# Reshaping a minibinder against a TIGR00270 family protein

The surface this binder covers has two parts: an early stretch of the target, where acidic side chains border a hydrophobic patch, and a later region of helices and loops that mixes leucines with charged residues. The target is a TIGR00270 family protein from the TACK group, possibly a single domain of it.

Target sequence: MNCEICGKKIEGQGKKILIDGSILHVCTYCAALGDKEVRNSVVKYENRGLKFVPTRKTFEKNEDEMDIVQDFATLIRQAREKMGLSQDALARKINEKVSVIKLIETGRLKPNILLAKKIERALKINLFTRIEEY

The starting binder has 82 residues and four helices: SSRRRRRVRRIMRAIFRLRAAAPDKDSSDDEIERLMIEILQAYIQFGFSRSIRRKIKRVLRRARNRVPEFADDFLYYIDRAQ

This is the structural model for those sequences.
């Protein structure tokens, strides 16, 4: 079994650690990177007797999911140039660092939904497409 | 969920690799920057807790002298992106 962080083969039992609400199986070295170690014992005690936590199924939102268009980098660059904005001017307009704009326009960074919406408003373009199903 | 678990694993692997590469003189500054971009991409795409945000800040400060302008911009972005 390989460490889920460093990729090295785990010798012995390894460790289970909790990070950001997820349990990862790691070597002893990488265990220090976790928020806390989860016991790997078969027997677990709840110190205050039995806690029955009702399992509440979280409804996943199944509304139309939108994704960023594949050619976002080209669309953003062309729209910015059409408006006569420098990359620095666009960055200031949307309160972002110019390095982020440069990464997006070269395709090295895909904007998240919030950043894409800021760019849409600033450049008056559409960056979203419907995820097609069957 | 298994999707969240894969996302946490991905960003933790990237953090570990940047932490290892930052003091390594055989790692190029381009590789350091590429690892920083990988972390930024995962962070903005998926969102993570304050714990992951702190781990990212720590590794960026450790690697700052290799790509200082980008590291500072990334640190600024994390503080704003909440």
């Amino acid at each position: 079994m390989n460490c889920e962080i460093c990729g090295k083969k785990i010798e012995g039992q390894g460790k289970k650690i909790l990070i950001d609400g997820s349990i990862l199986h790691v070597c002893t070295y990488c265990a220090a990177l976790g928020d806390k170690e989860v016991r790997n014992s078969v027997v677990k005690y709840e110190n205050r007797g039995l806690k029955f936590v009702p399992t509440r199924k979280t409804f996943e939102k199944n509304e139309d999911e939108m994704d960023i268009v594949q050619d976002f980098a080209t669309l953003i660059r062309q729209a910015r140039e059409k408006m006569g904005l420098s990359q620095d001017a666009l960055a200031r307009k949307i309160n972002e660092k110019v390095s982020v704009i440069k990464l997006i326009e070269t395709g090295r960074l895909k904007p998240n939904i919030l950043l894409a919406k800021k760019i849409e408003r600033a450049l008056k373009i559409n960056l979203f497409t419907r995820i097609e199903e069957y | 969920s298994s999707r969240r678990r894969r996302r946490v694993r991905r960003i933790m692997r990237a953090i570990f690799r940047l932490r290892a590469a930052a003091p390594d003189k055989d790692s190029s500054d381009d590789e350091i920057e590429r690892l920083m971009i990988e972390i930024l991409q995962a962070y903005i795409q998926f969102g993570f807790s304050r714990s992951i945000r702190r781990k990212i800040k720590r590794v960026l400060r450790r690697a700052r002298n290799r790509v200082p302008e980008f590291a500072d911009d990334f640190l600024y972005y994390i503080d704003r992106a909440q």

All structures here are computed models, and all binding outcomes are predictions drawn from them rather than measurements. Each candidate is built on, and compared with, the best design so far, called the reference.

## M12F/E33Q/Q41K

The binder's M12, in helix 1, nestles among target I5, I19 and L33. In helix 2, E33 forms a salt bridge with target R108, while Q41 lies against target L109 and K110 and hydrogen-bonds to the K110 backbone. Is M12F/E33Q/Q41K expected to increase affinity?

No; a large decrease is expected. The model finds no reliable placement for the binder, so new contacts cannot be read. Crowding at position 12, a lost salt bridge or a positive charge beside target K110 could each contribute.

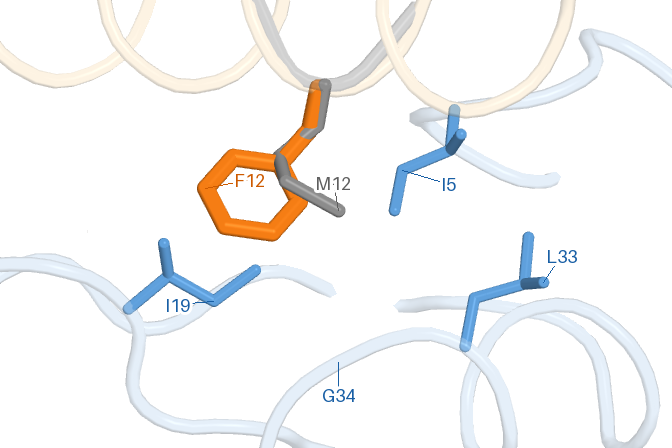
M12F near target I5, I19, L33 and G34, with the old side chain gray, the new one orange and target residues blue. The close-ups each come from a single predicted structure, whose polar contacts are dashed; the discussion ignores those that don't recur across predictions.

## R4Y/F16L/F48R

In helix 1, R4 holds target D20 by a salt bridge and a backbone hydrogen bond, and F16 covers target I5, C6, Y29 and C30. The binder's loop residue F48 only grazes D20. Is predicted binding worse or better with R4Y/F16L/F48R?

Much worse. Y4 hydrogen-bonds to D20 without the charge pairing, L16 no longer reaches C30, and R48 finds no lasting partner. Thinner hydrophobic cover may matter, though the swaps cannot be judged separately.

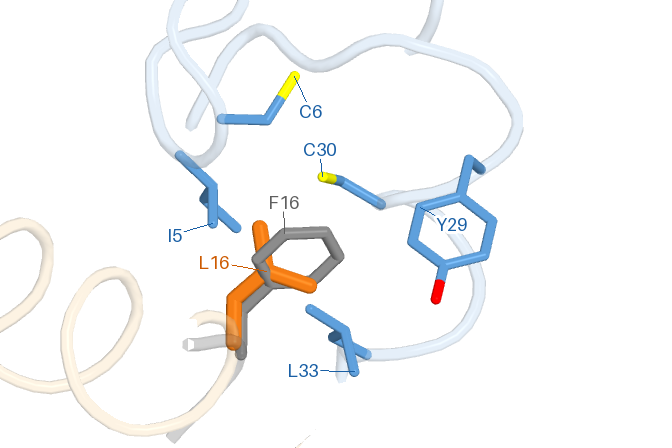
F16L beside target I5, C6, Y29, C30 and L33.

## I52T/Y76W

The binder's I52, in helix 3, rests against target I19 and D20, and Y76, in helix 4, against target K97. Where does I52T/Y76W stand relative to the reference in predicted binding?

Ahead, and it becomes the reference. T52 hydrogen-bonds to D20, while W76 keeps the K97 contact. A hydroxyl plausibly suits a carboxylate neighbor better than a hydrocarbon does, but either swap could supply the gain.

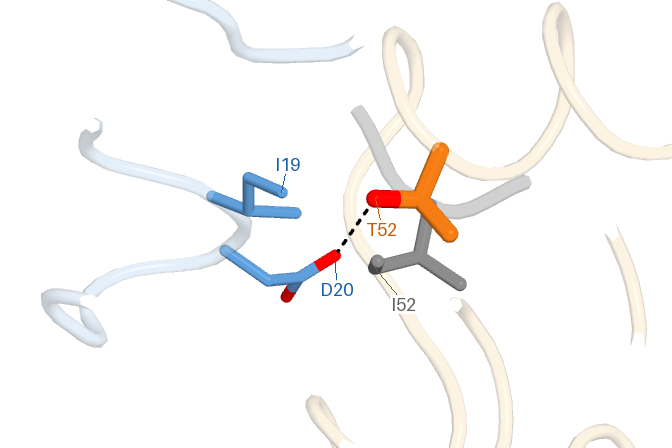
I52T next to target I19 and D20.

## R80K

Late in helix 4, R80 hydrogen-bonds to the backbone of target N95 and pairs with target E96, close to the like charge of target K118. How does R80K alter the modeled interaction?

It leaves it essentially unaltered, so R80 stays. Lysine reproduces both bonds and the same proximity to K118, suggesting that either positive side chain serves.

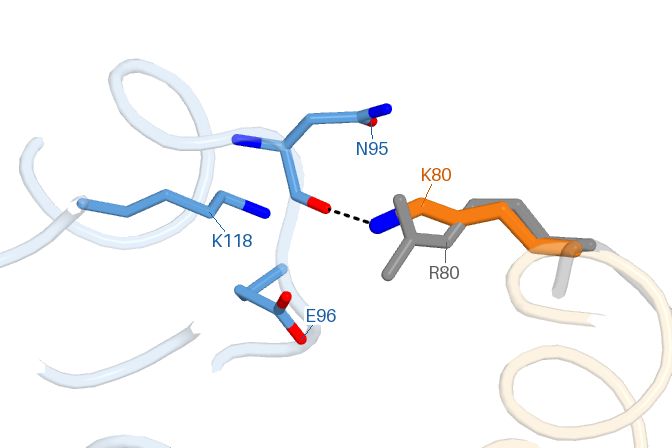
R80K among target N95, E96 and K118.

## V8Y

The binder's V8, in helix 1, sits against target I19, D20 and S22. Is V8Y expected to raise affinity?

No; a decrease is expected. Y8 touches only D20, the binder shifts, and its R5 loses its links to target E4, I23 and L24. The ring is probably too bulky for the space valine fills.

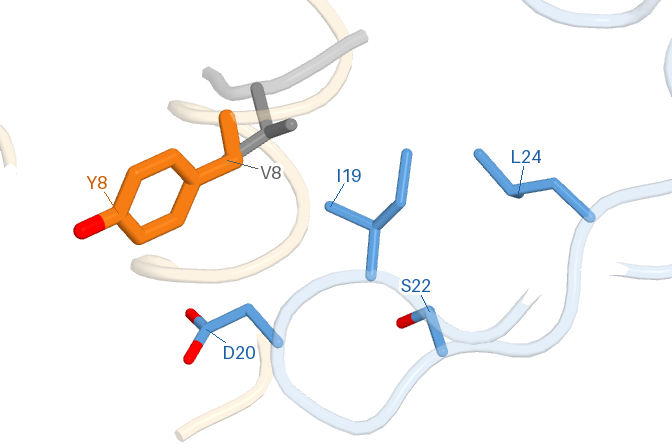
V8Y with target I19, D20, S22 and L24.

## R13H/S49Q

R13, in helix 1, contacts target I5 and hydrogen-bonds to the backbone of target E4. The binder's loop residue S49 bonds to target D20 through both backbone and side chain. Is computed binding worse or better with R13H/S49Q?

Neither; it is about the same, and the reference stands. H13 bonds to the I5 backbone instead, and Q49 keeps its backbone bond while leaning against D20. Similar polar contacts seem to replace the old ones.

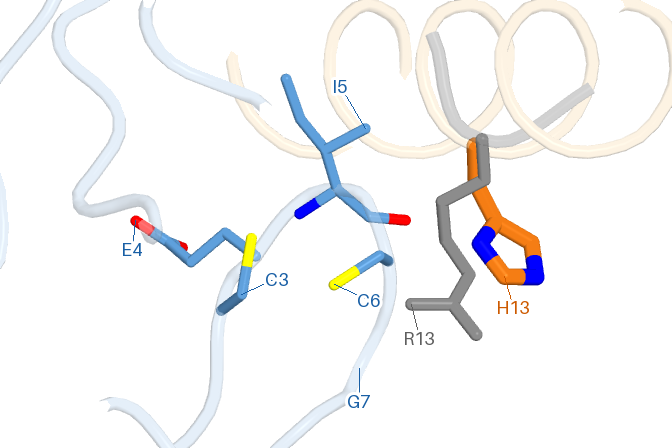
R13H alongside target E4, I5 and C6.

## R13N

The reference still has R13 against target I5 and the E4 backbone. Where does R13N stand in predicted binding?

Roughly level with the reference, which is retained. N13 also bonds to the I5 backbone, suggesting that this position can do without a positive charge.

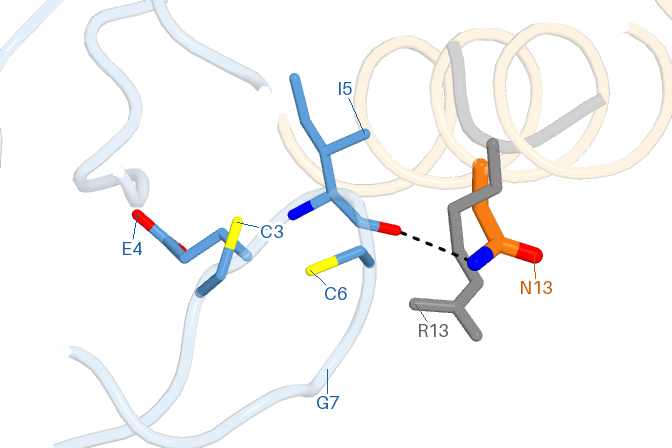
R13N alongside target E4, I5 and C6.

## R4H/R13Q/A81N

Here the binder's R4 bonds to the backbone of target D20 and touches target G21. R13 meets target E4 and I5, and A81, in the binder's tail, has no regular partner. How does R4H/R13Q/A81N alter the modeled interaction?

The interaction is enhanced, and all three swaps are carried forward. H4 bonds to both the backbone and side chain of D20, Q13 preserves the arginine's contacts, and N81 remains free. The added D20 bond is a plausible cause, but H4 is not tested alone.

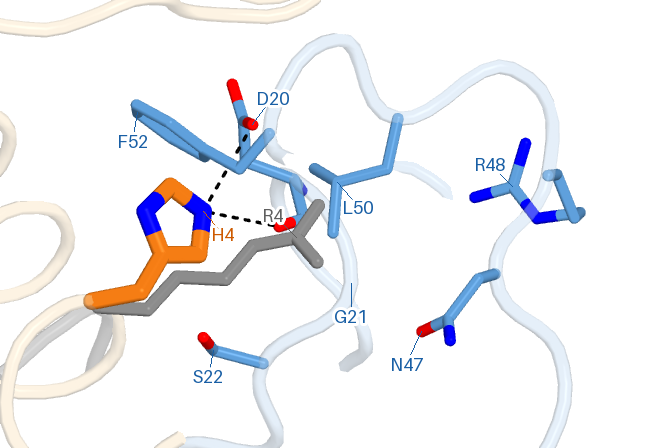
R4H near target D20, G21 and S22.

## V8R

The binder's V8 still occupies its spot by target I19, D20 and S22. Is V8R expected to increase affinity?

No; a large decrease is expected. R8 reaches the D20 backbone and target L50, but the binder moves, breaking H4's bonds to D20 and R5's salt bridge to target E4. As with tyrosine, a larger side chain appears to displace helix 1.

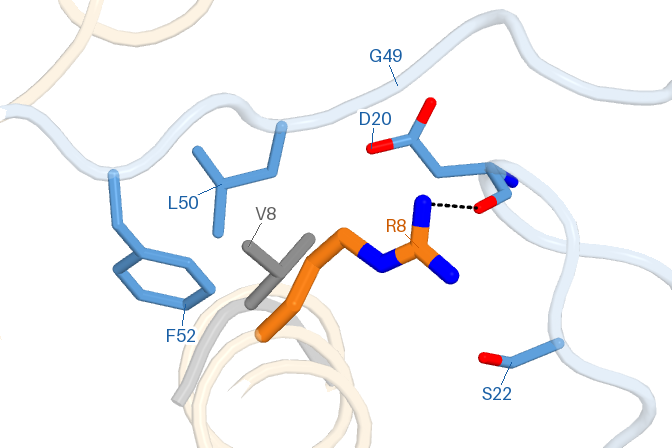
V8R near target D20, S22 and L50, with the old binder overlaid on the new pose.

## F70L

F70, in helix 4, leans on target L103. Is predicted binding worse or better with F70L?

Better, making this the reference. L70 only brushes target S99 and L103, but the binder's F74 now meets L103, while its E33 loses the salt bridge to target R108. Leucine may let helix 4 settle differently, though the contacts do not fully explain the gain.

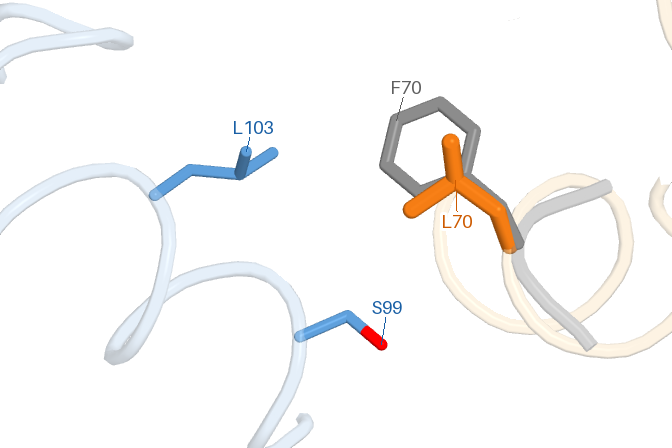
F70L beside target S99 and L103.

## D73Q

Also in helix 4, D73 touches target K97 and S99 and hydrogen-bonds to S99. Where does D73Q stand in predicted binding?

Far behind the reference. Q73 keeps the S99 bond but leaves K97, and the binder's I37 and W76 lose contact with target L103 and N95, respectively. A short, negative side chain probably suits this spot beside a lysine.

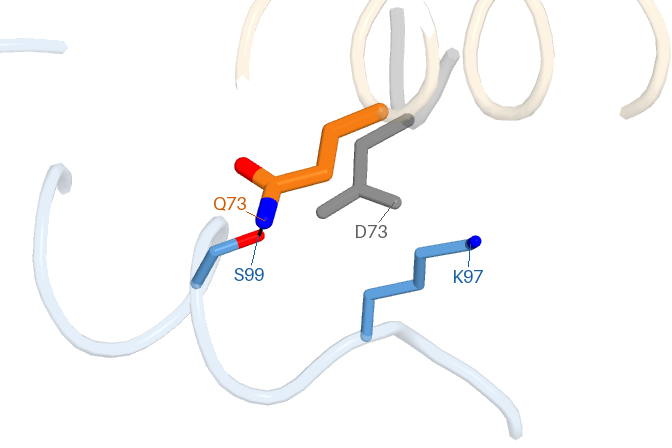
D73Q with target K97 and S99.

## R19W/D73V/W76V

The binder's R19, in helix 1, hydrogen-bonds to target Y29. D73 meets target K97 and S99, and W76 now spans target N95, E96 and K97. How does R19W/D73V/W76V alter the modeled interaction?

The interaction is greatly diminished. W19 scarcely reaches Y29, V73 touches S99 without bonding, and V76 loses hold of the target. Binder I37 and F74 also leave target L103. A loosened helix 4 is a likely factor, although no single swap can be blamed.

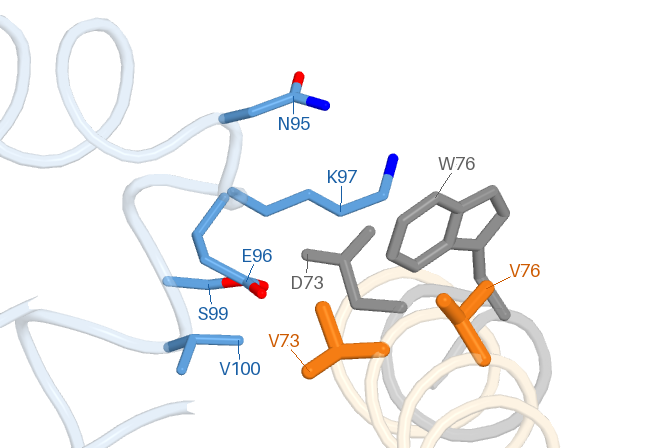
D73V and W76V near target N95, E96, K97 and S99.

## R34D

The binder's R34, in helix 2, makes no consistent contact with the target. Is R34D expected to increase affinity?

No; little change is expected, and R34 stays. D34 does form a salt bridge with target R108, but water may compete away the benefit of such a pair.

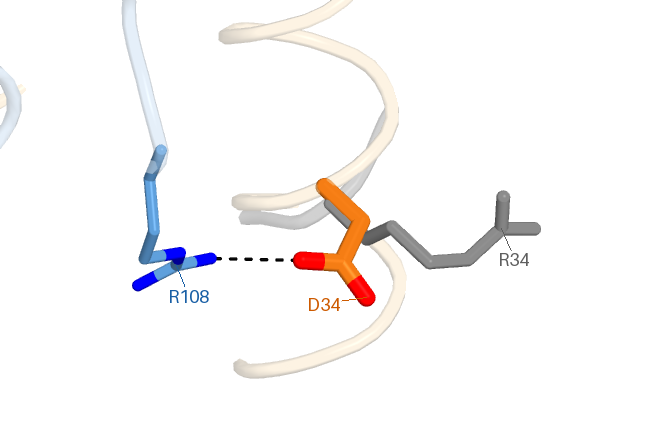
R34D and target R108.

## S51R/Y77P

S51, in helix 3, hydrogen-bonds to target D35, and Y77, in helix 4, rests on target E96. Is computed binding worse or better with S51R/Y77P?

Much worse. R51 touches D35 without a hydrogen bond, and P77 hardly reaches E96. Proline may also distort helix 4, but its effect is not isolated.

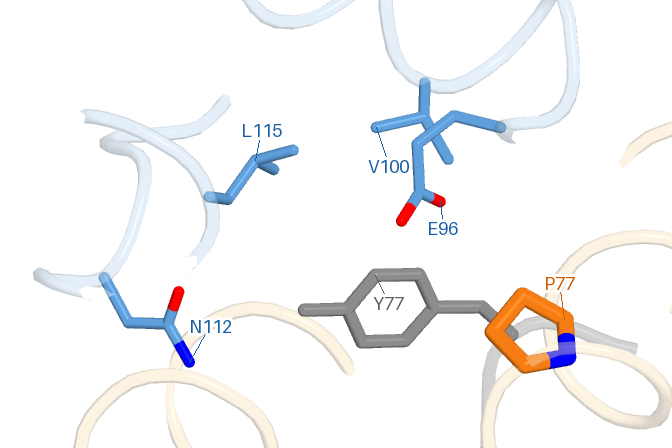
Y77P near target E96, V100, N112 and L115.

## Q41F/S51N

The binder's Q41 lies along target L109 and K110, bonding to the K110 backbone, while S51 bonds to target D35. Where does Q41F/S51N stand in predicted binding?

Far behind the reference. F41 touches only K110, and N51 merely rests against D35. Both hydrogen bonds disappear, and either loss could matter.

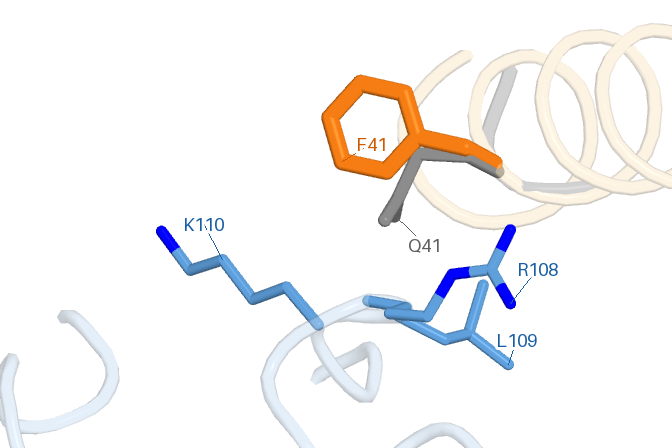
Q41F beside target R108, L109 and K110.

## E33S/Q45T/L70S

In helix 2, E33 now just skims target R108, and Q45 bonds to the backbone of target K110. The binder's L70 lightly touches target S99 and L103. How does E33S/Q45T/L70S alter the modeled interaction?

The interaction is diminished. None of the new residues stays in contact with the target. They are probably too short to reach, though their separate effects are unknown.

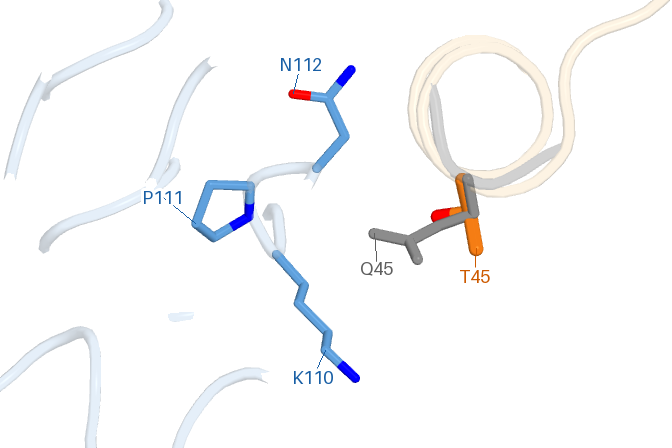
Q45T near target K110, P111 and N112.

## Q41Y

The reference retains Q41, with its contacts to target L109 and K110 and its bond to the K110 backbone. Is Q41Y expected to raise affinity?

No; a decrease is expected. Y41 touches both residues but lacks the hydrogen bond, and the binder's L40 comes away from L109. As with phenylalanine, a ring seems a poor substitute for the amide.

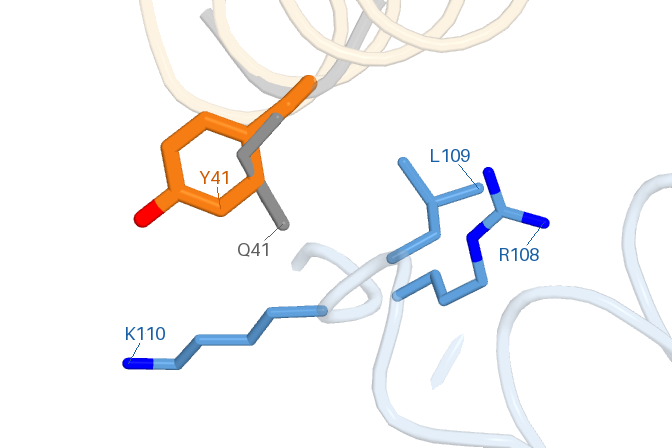
Q41Y beside target R108, L109 and K110.

## The resulting design

The best design carries R4H/R13Q/I52T/F70L/Y76W/A81N. It is predicted to bind far better than the start, through a confidently modeled interface.

Final sequence: SSRHRRRVRRIMQAIFRLRAAAPDKDSSDDEIERLMIEILQAYIQFGFSRSTRRKIKRVLRRARNRVPELADDFLWYIDRNQ

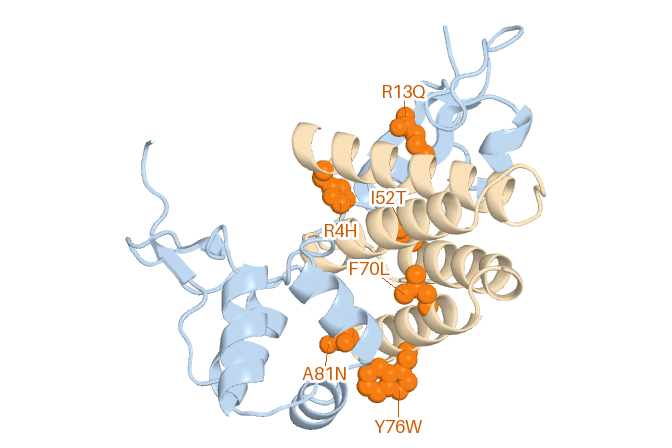
The final complex, with the target pale blue, the binder pale orange and side chains that differ from the start as orange spheres.

## What does this target want from a binder?

On the first patch, the predictions favor a compact V8 against target I19, with M12 and F16 covering the hydrophobic area around target I5. Polar groups surround this core: binder H4, S49 and T52 bond to target D20, R5 pairs with target E4, and S51 and K55 engage target D35.

On the second patch, the models favor hydrophobic I37, L40, I44 and F74 over target L103 and L109, with leucine preferred to phenylalanine at binder position 70. Glutamines 41 and 45 bond to the target's K110 backbone, while the acidic D73 and broad W76 flank target K97.

Binder position 13 accepts several polar side chains, position 80 takes arginine or lysine, and an added salt bridge from 34 brings no predicted gain. The predictions argue against bulk at 8, an aromatic ring at 41 and removing the aspartate at 73. Replacing S51, shrinking F16 or W76, and putting proline in helix 4 also look unfavorable, though those swaps appear only in combination with others.